Editing a minibinder against bovine Cx9C motif-containing protein 4

The target was Cx9C motif-containing protein 4 from cattle, and its site was a mostly helical surface bordered by loops. All structures and binding effects described here were computed, not measured.

Target sequence: MPQKDPCQKQACEIQKCLQANNYMESKCQAVIEELRKCCARYPKGRSLICSGFEKEEEEKQTLKCTPQ

Starting 92-residue binder: SKRFSKKELEKVRKIEKKIADVVKDDSDEDVQLALNALTVYYIIVMQTGKADPKLLEEILEMAKDRLSEKKYKIFEKEVNRFRNFIEKKLNN

Predicted complex (target, then binder):
């Protein structure tokens, strides 16, 4: 099944940004945010690219019960 | 919250470049997705300080039957070097 990951383009842009910036994640915040937005648009469990963010979001949901 | 030094970032860059070079002529969608997922693994480590070893196993699995045996052995070796470097840094 050759269906493309719906957020692959955004992941590719992150890779390009890292390569251009000595792998300094802090310099790539804008393109990383675009990937997070893309992954939020699609159902969970459908994307290897988005799976790391899905696990991060689940952990944030658990932790948001912490009072501020 | 752990910050990588300039020397550590350079090592990450070199390992990723070797992985990317091994697969740069492969147009297989699953191979390219595996490389893209490795990028996201790194981003999550840098933003959260957490490494997800299961994601790395899935990356290896996605590439396994899509690369030649020679290329896969190099890919696997370098992904394991990346994992070991990240995990050592996170445990210090």
């Amino acid at each position: 099944m050759p269906q493309k990951d719906p957020c692959q383009k955004q992941a590719c842009e992150i890779q390009k940004c890292l390569q251009a910036n000595n792998y300094m994640e802090s310099k790539c915040q804008a393109v990383i945010e675009e990937l997070r937005k893309c992954c939020a648009r699609y159902p969970k469990g459908r994307s290897l690219i988005c799976s790391g963010f899905e696990k991060e979001e689940e952990e944030k949901q658990t932790l948001k019960c912490t009072p501020q | 919250s752990k910050r990588f030094s300039k020397k550590e970032l350079e090592k990450v860059r070199k390992i990723e470049k070797k992985i990317a070079d091994v697969v740069k002529d492969d147009s297989d969608e699953d191979v390219q997705l595996a490389l893209n997922a490795l990028t996201v693994y790194y981003i999550i480590v840098m933003q959260t300080g957490k490494a997800d070893p299961k994601l790395l196993e899935e990356i290896l699995e996605m590439a396994k039957d899509r690369l030649s045996e020679k290329k896969y052995k190099i890919f696997e070796k370098e992904v394991n070097r990346f994992r070991n470097f990240i995990e050592k840094k996170l445990n210090n």

The binder's second helix lay across the target's nonpolar Ile14, Leu18, Leu48, Ile49 and Phe53, with polar Gln8, Gln15 and Glu56 nearby. Its first helix met a target loop at Tyr23.

The first step changed Ala37 to Met in the binder's second helix, where alanine rested against target Leu48. Predicted affinity increased, and the edit was kept. Methionine met the same leucine, as binder Leu33 now did, and the longer side chain probably covered this nonpolar patch more fully.

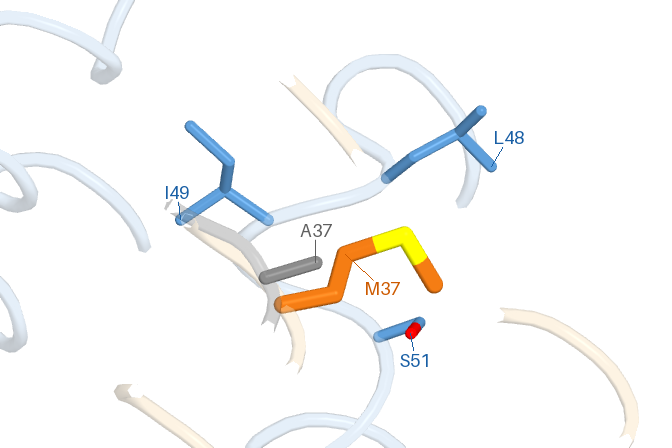
Ala37 to Met near target Leu48, Ile49 and Ser51, with the old side chain gray, the new one orange and target residues blue. In every panel, a dashed line is a polar contact in that particular model; the discussion ignores those that don't recur across predictions.

Step two paired Glu16 to His in the first helix with Ile44 to Ser in the second. The glutamate had hydrogen-bonded to target Gln15 and Tyr23, while the isoleucine touched target Gly52 and Phe53. The pair ranked about level with the best design so far and was dropped. Histidine kept the Gln15 bond and serine gained one to target Glu56, perhaps offsetting lost contacts.

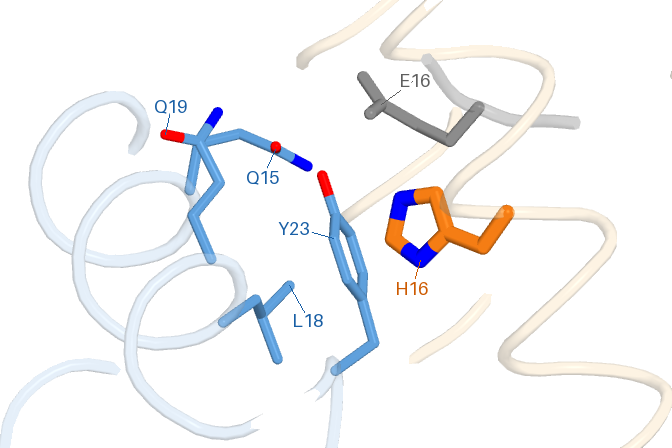
Glu16 to His beside target Gln15 and Tyr23.

Step three changed Lys50 to Val in a binder loop that only grazed target Glu59. The edit was predicted to be harmless but was not adopted. Valine made no lasting target contact, suggesting that the lysine had contributed little.

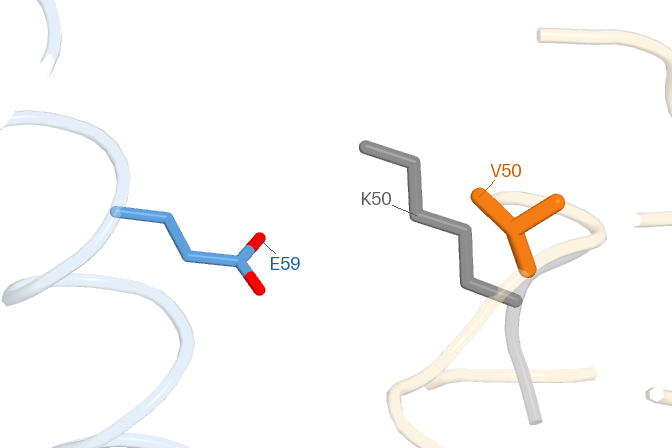
Lys50 to Val near target Glu59.

In step four, Glu10 to Ala in the first helix accompanied Leu35 to Tyr in the second. Neither old residue consistently touched the target in the best design so far. Predicted affinity increased slightly, and both edits stayed. Ala10 made no steady contact, whereas Tyr35 hydrogen-bonded to target Gln15 and Gln19. Tyrosine's reach and hydroxyl suit such amides, although this step did not separate the edits.

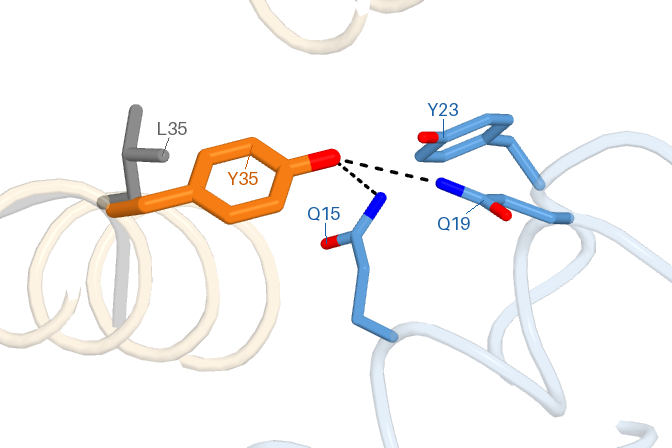
Leu35 to Tyr with target Gln15, Gln19 and Tyr23.

Step five made two second-helix edits, Tyr41 to Leu and Thr48 to Lys. The tyrosine had no stable target partner, and the threonine brushed target Glu56. The design ranked slightly better, so both were carried forward. Leu41 lightly touched target Gly52, and Lys48 formed a salt bridge with Glu56. Pairing opposite charges may have helped, but the credit could belong to either edit.

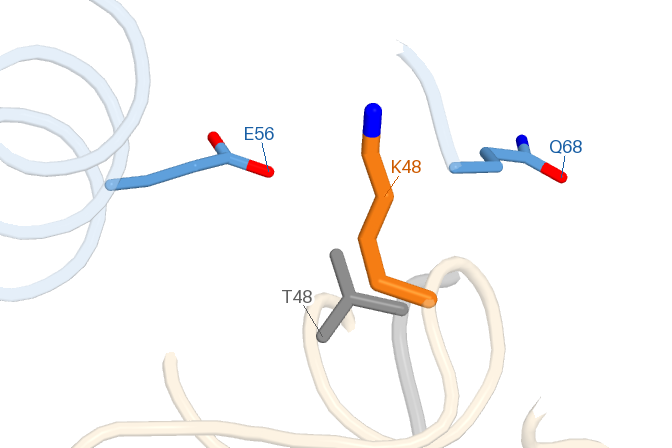
Thr48 to Lys near target Glu56 and Gln68.

Step six changed Ala20 to Trp, where the first helix leaned on target Tyr23. Predicted affinity decreased, and alanine was retained. Tryptophan lay against target Gln19 instead, while binder Tyr35 and Asn36 lost hydrogen bonds. The bulky ring probably disturbed that polar network.

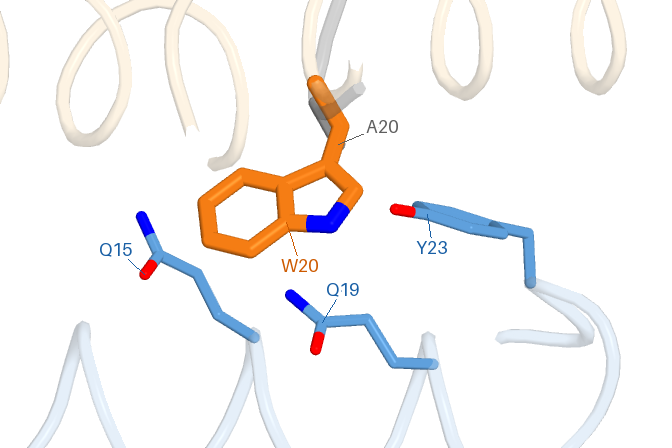
Ala20 to Trp among target Gln15, Gln19 and Tyr23.

Step seven combined Glu16 to His with Met46 to Leu in the second helix. The old residues touched target Tyr23 and Glu25, respectively. This pair ranked worse and was discarded. Both replacements kept those partners, though binder Tyr35 and Asn36 again lost hydrogen bonds. Histidine's earlier tolerance casts suspicion on the branched leucine, but that was in a different background, and the direct contacts offer no explanation.

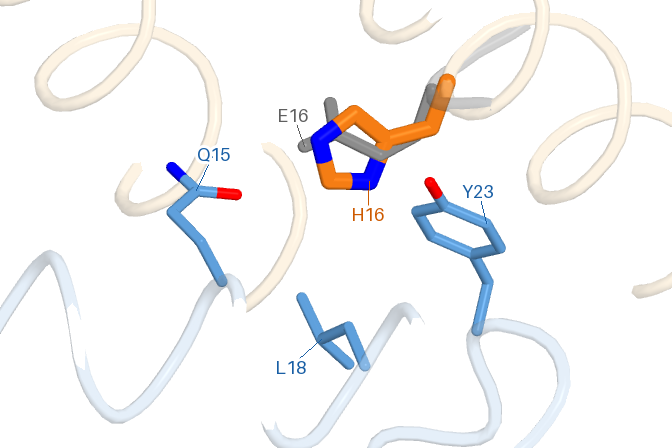
Glu16 to His with target Gln15, Leu18 and Tyr23.

Step eight returned Tyr35 to Leu on its own. Tyrosine had been lying against target Gln15, bonding to it through the backbone and also to target Gln19. Predicted affinity was essentially unchanged, and tyrosine stayed. Leucine still covered Gln15 without either bond, so packing may matter more here than hydrogen bonding.

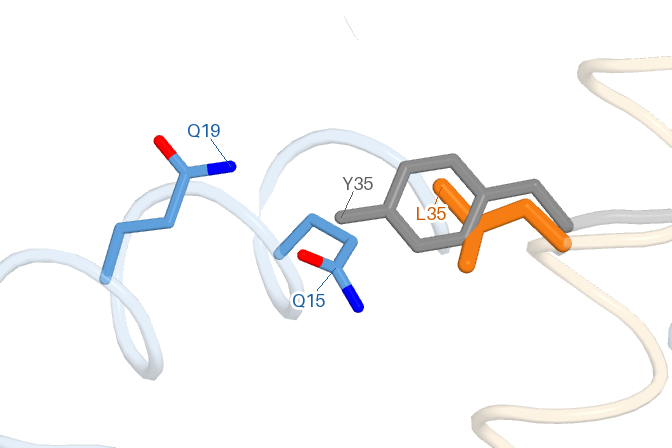
Tyr35 to Leu beside target Gln15 and Gln19.

Step nine joined Tyr42 to Leu with Lys48 to Ser, both in the second helix. Tyrosine had touched target Leu18 and bonded to the backbone of target Tyr23, while lysine paired with target Glu56. The combination was predicted to be harmless, though it was not kept. Leu42 lost steady contact and Ser48 only skimmed Glu56, so both old interactions appeared dispensable.

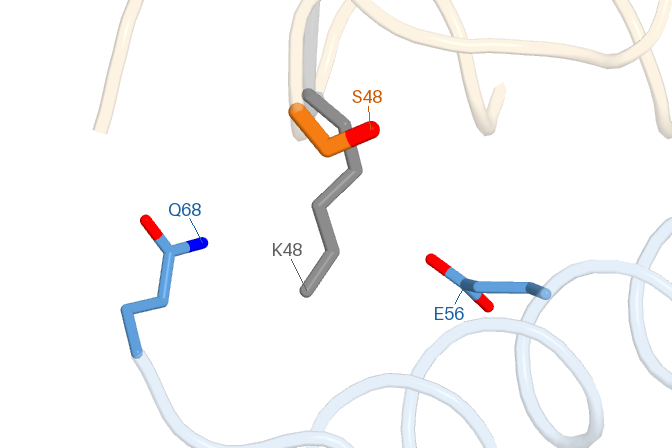
Lys48 to Ser near target Glu56 and Gln68.

Step ten repeated Tyr35 to Leu and added Asn36 to Gln next door. The asparagine had hydrogen-bonded to target Gln8 and Gln15 while nestling against target Ala11 and Ile49. Predicted affinity decreased sharply, and the pair was rejected. Glutamine kept Gln8 and Ala11 and reached target Cys12, but lost Gln15 and Ile49, and the binder shifted. Since Leu35 alone had been tolerated, the likely cause was glutamine's extra methylene misplacing its amide.

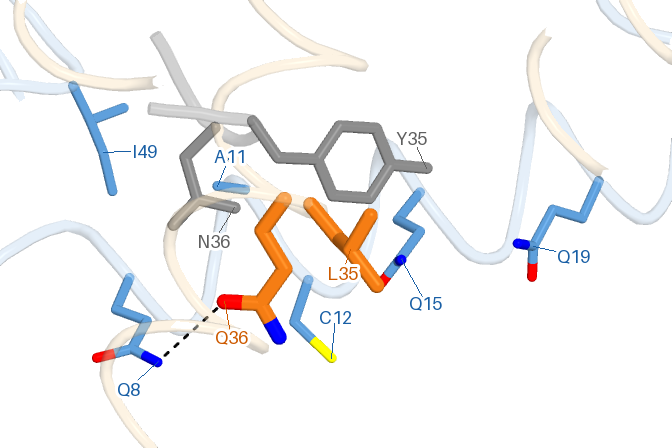
Asn36 to Gln and Tyr35 to Leu with target Gln8, Ala11, Cys12, Gln15, Gln19 and Ile49.

In step eleven, Asn36 to Gln came with Glu16 to Asp, shortening a side chain that rested on target Tyr23. The design ranked far worse and was set aside. Asp16 bonded to target Gln19 and Tyr23, but Gln36 again missed target Gln15 and Ile49. This strengthened the inference that length matters at binder position 36.

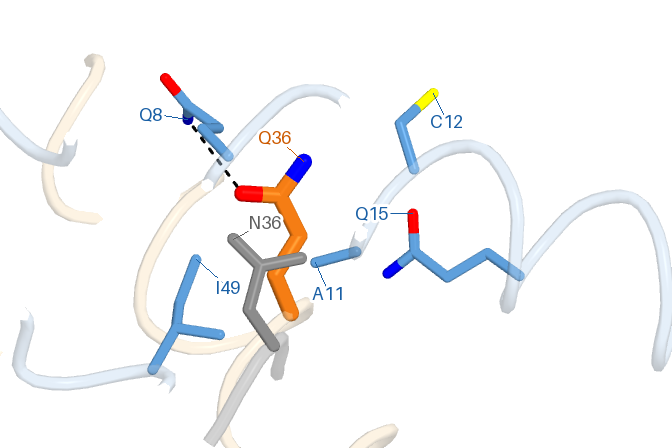
Asn36 to Gln among target Gln8, Ala11, Gln15 and Ile49.

Step twelve changed Met37 to Asn and Val40 to Ser, midway along the second helix. Methionine had covered target Leu48, and valine target Ile49, Gly52 and Phe53. Together the edits were predicted to be very harmful, and neither was kept. Both new residues bonded to the backbone of Ile49, but serine no longer reached Gly52 or Phe53. Burying polar groups costs them their contact with water, and the new bonds probably could not repay that and the lost packing.

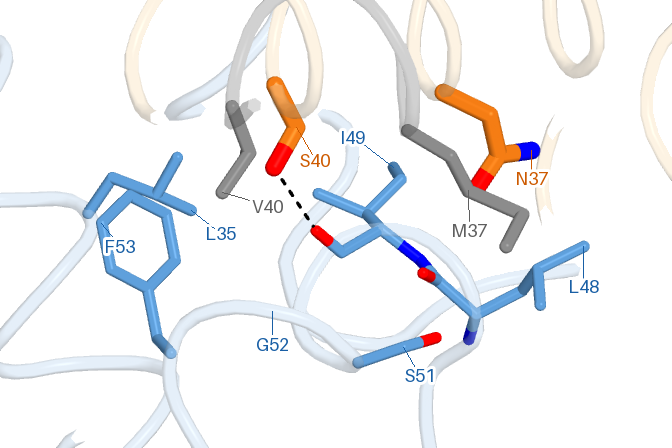
Val40 to Ser and Met37 to Asn against target Leu48, Ile49, Gly52 and Phe53.

Step thirteen tried Tyr35 to Ser and Lys48 to Tyr, replacing the partners of target Gln15 and Gln19 and of target Glu56. It ranked worse than the best design so far and was dropped. Ser35 bonded to Gln15 without packing against it, and Tyr48 touched Glu56 and bonded to target Arg36. Lost bulk at binder position 35 is a plausible cause, though the new ring at 48 could also have hurt.

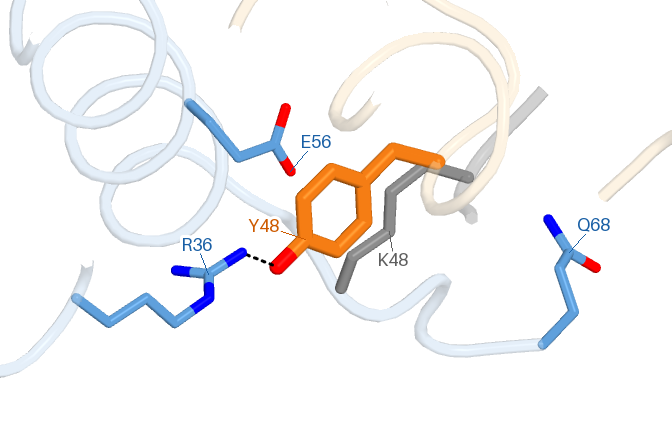
Lys48 to Tyr near target Arg36 and Glu56.

Step fourteen combined Lys17 to Glu, where the first helix touched target Tyr23, with Tyr35 to Ala, facing target Gln15 and Gln19. Predicted affinity decreased, and the edits were left behind. Glu17 still met Tyr23, but Ala35 lost steady contact and binder Asn36 lost its hydrogen bonds. A larger residue at 35 may support its neighbor, although the charge reversal at 17 was never tested separately.

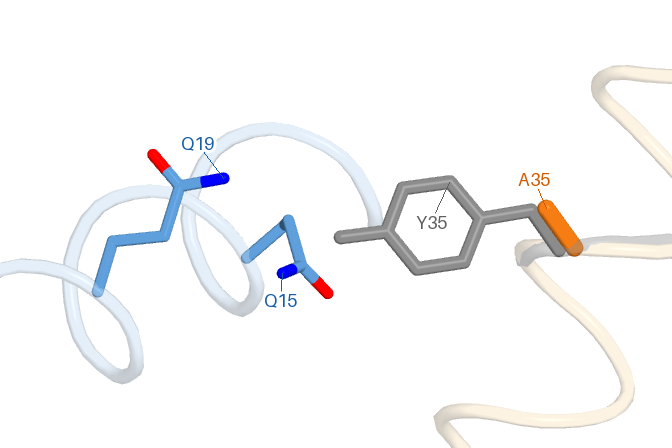
Tyr35 to Ala beside target Gln15 and Gln19.

The best design overall came from step five and ranked far better than the start. It carried Glu10 to Ala, Leu35 to Tyr, Ala37 to Met, Tyr41 to Leu and Thr48 to Lys, and its interface was predicted with confidence.

Final sequence: SKRFSKKELAKVRKIEKKIADVVKDDSDEDVQLAYNMLTVLYIIVMQKGKADPKLLEEILEMAKDRLSEKKYKIFEKEVNRFRNFIEKKLNN

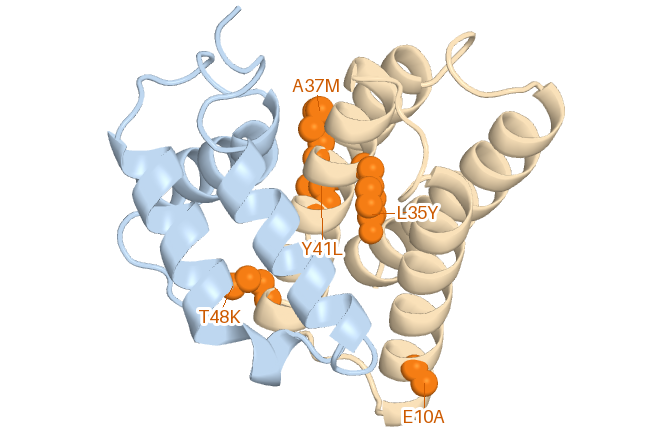
The final complex, with the target pale blue, the binder pale orange and side chains that differ from the start as orange spheres.

The predictions favored an interface carried by the binder's second helix. They preferred Asn36 between target Gln8 and Gln15, and nonpolar Met37 and Val40 over the patch around target Leu48, Ile49 and Phe53. Binder position 35 appeared to want enough bulk to cover target Gln15, from either tyrosine or leucine, and position 20 did better small. Binder positions 42, 44, 48 and 50 each tolerated a substitution. The predictions argued against glutamine at 36, tryptophan at 20 and making 37 and 40 polar together, and less certainly against small residues at 35 or leucine at 46.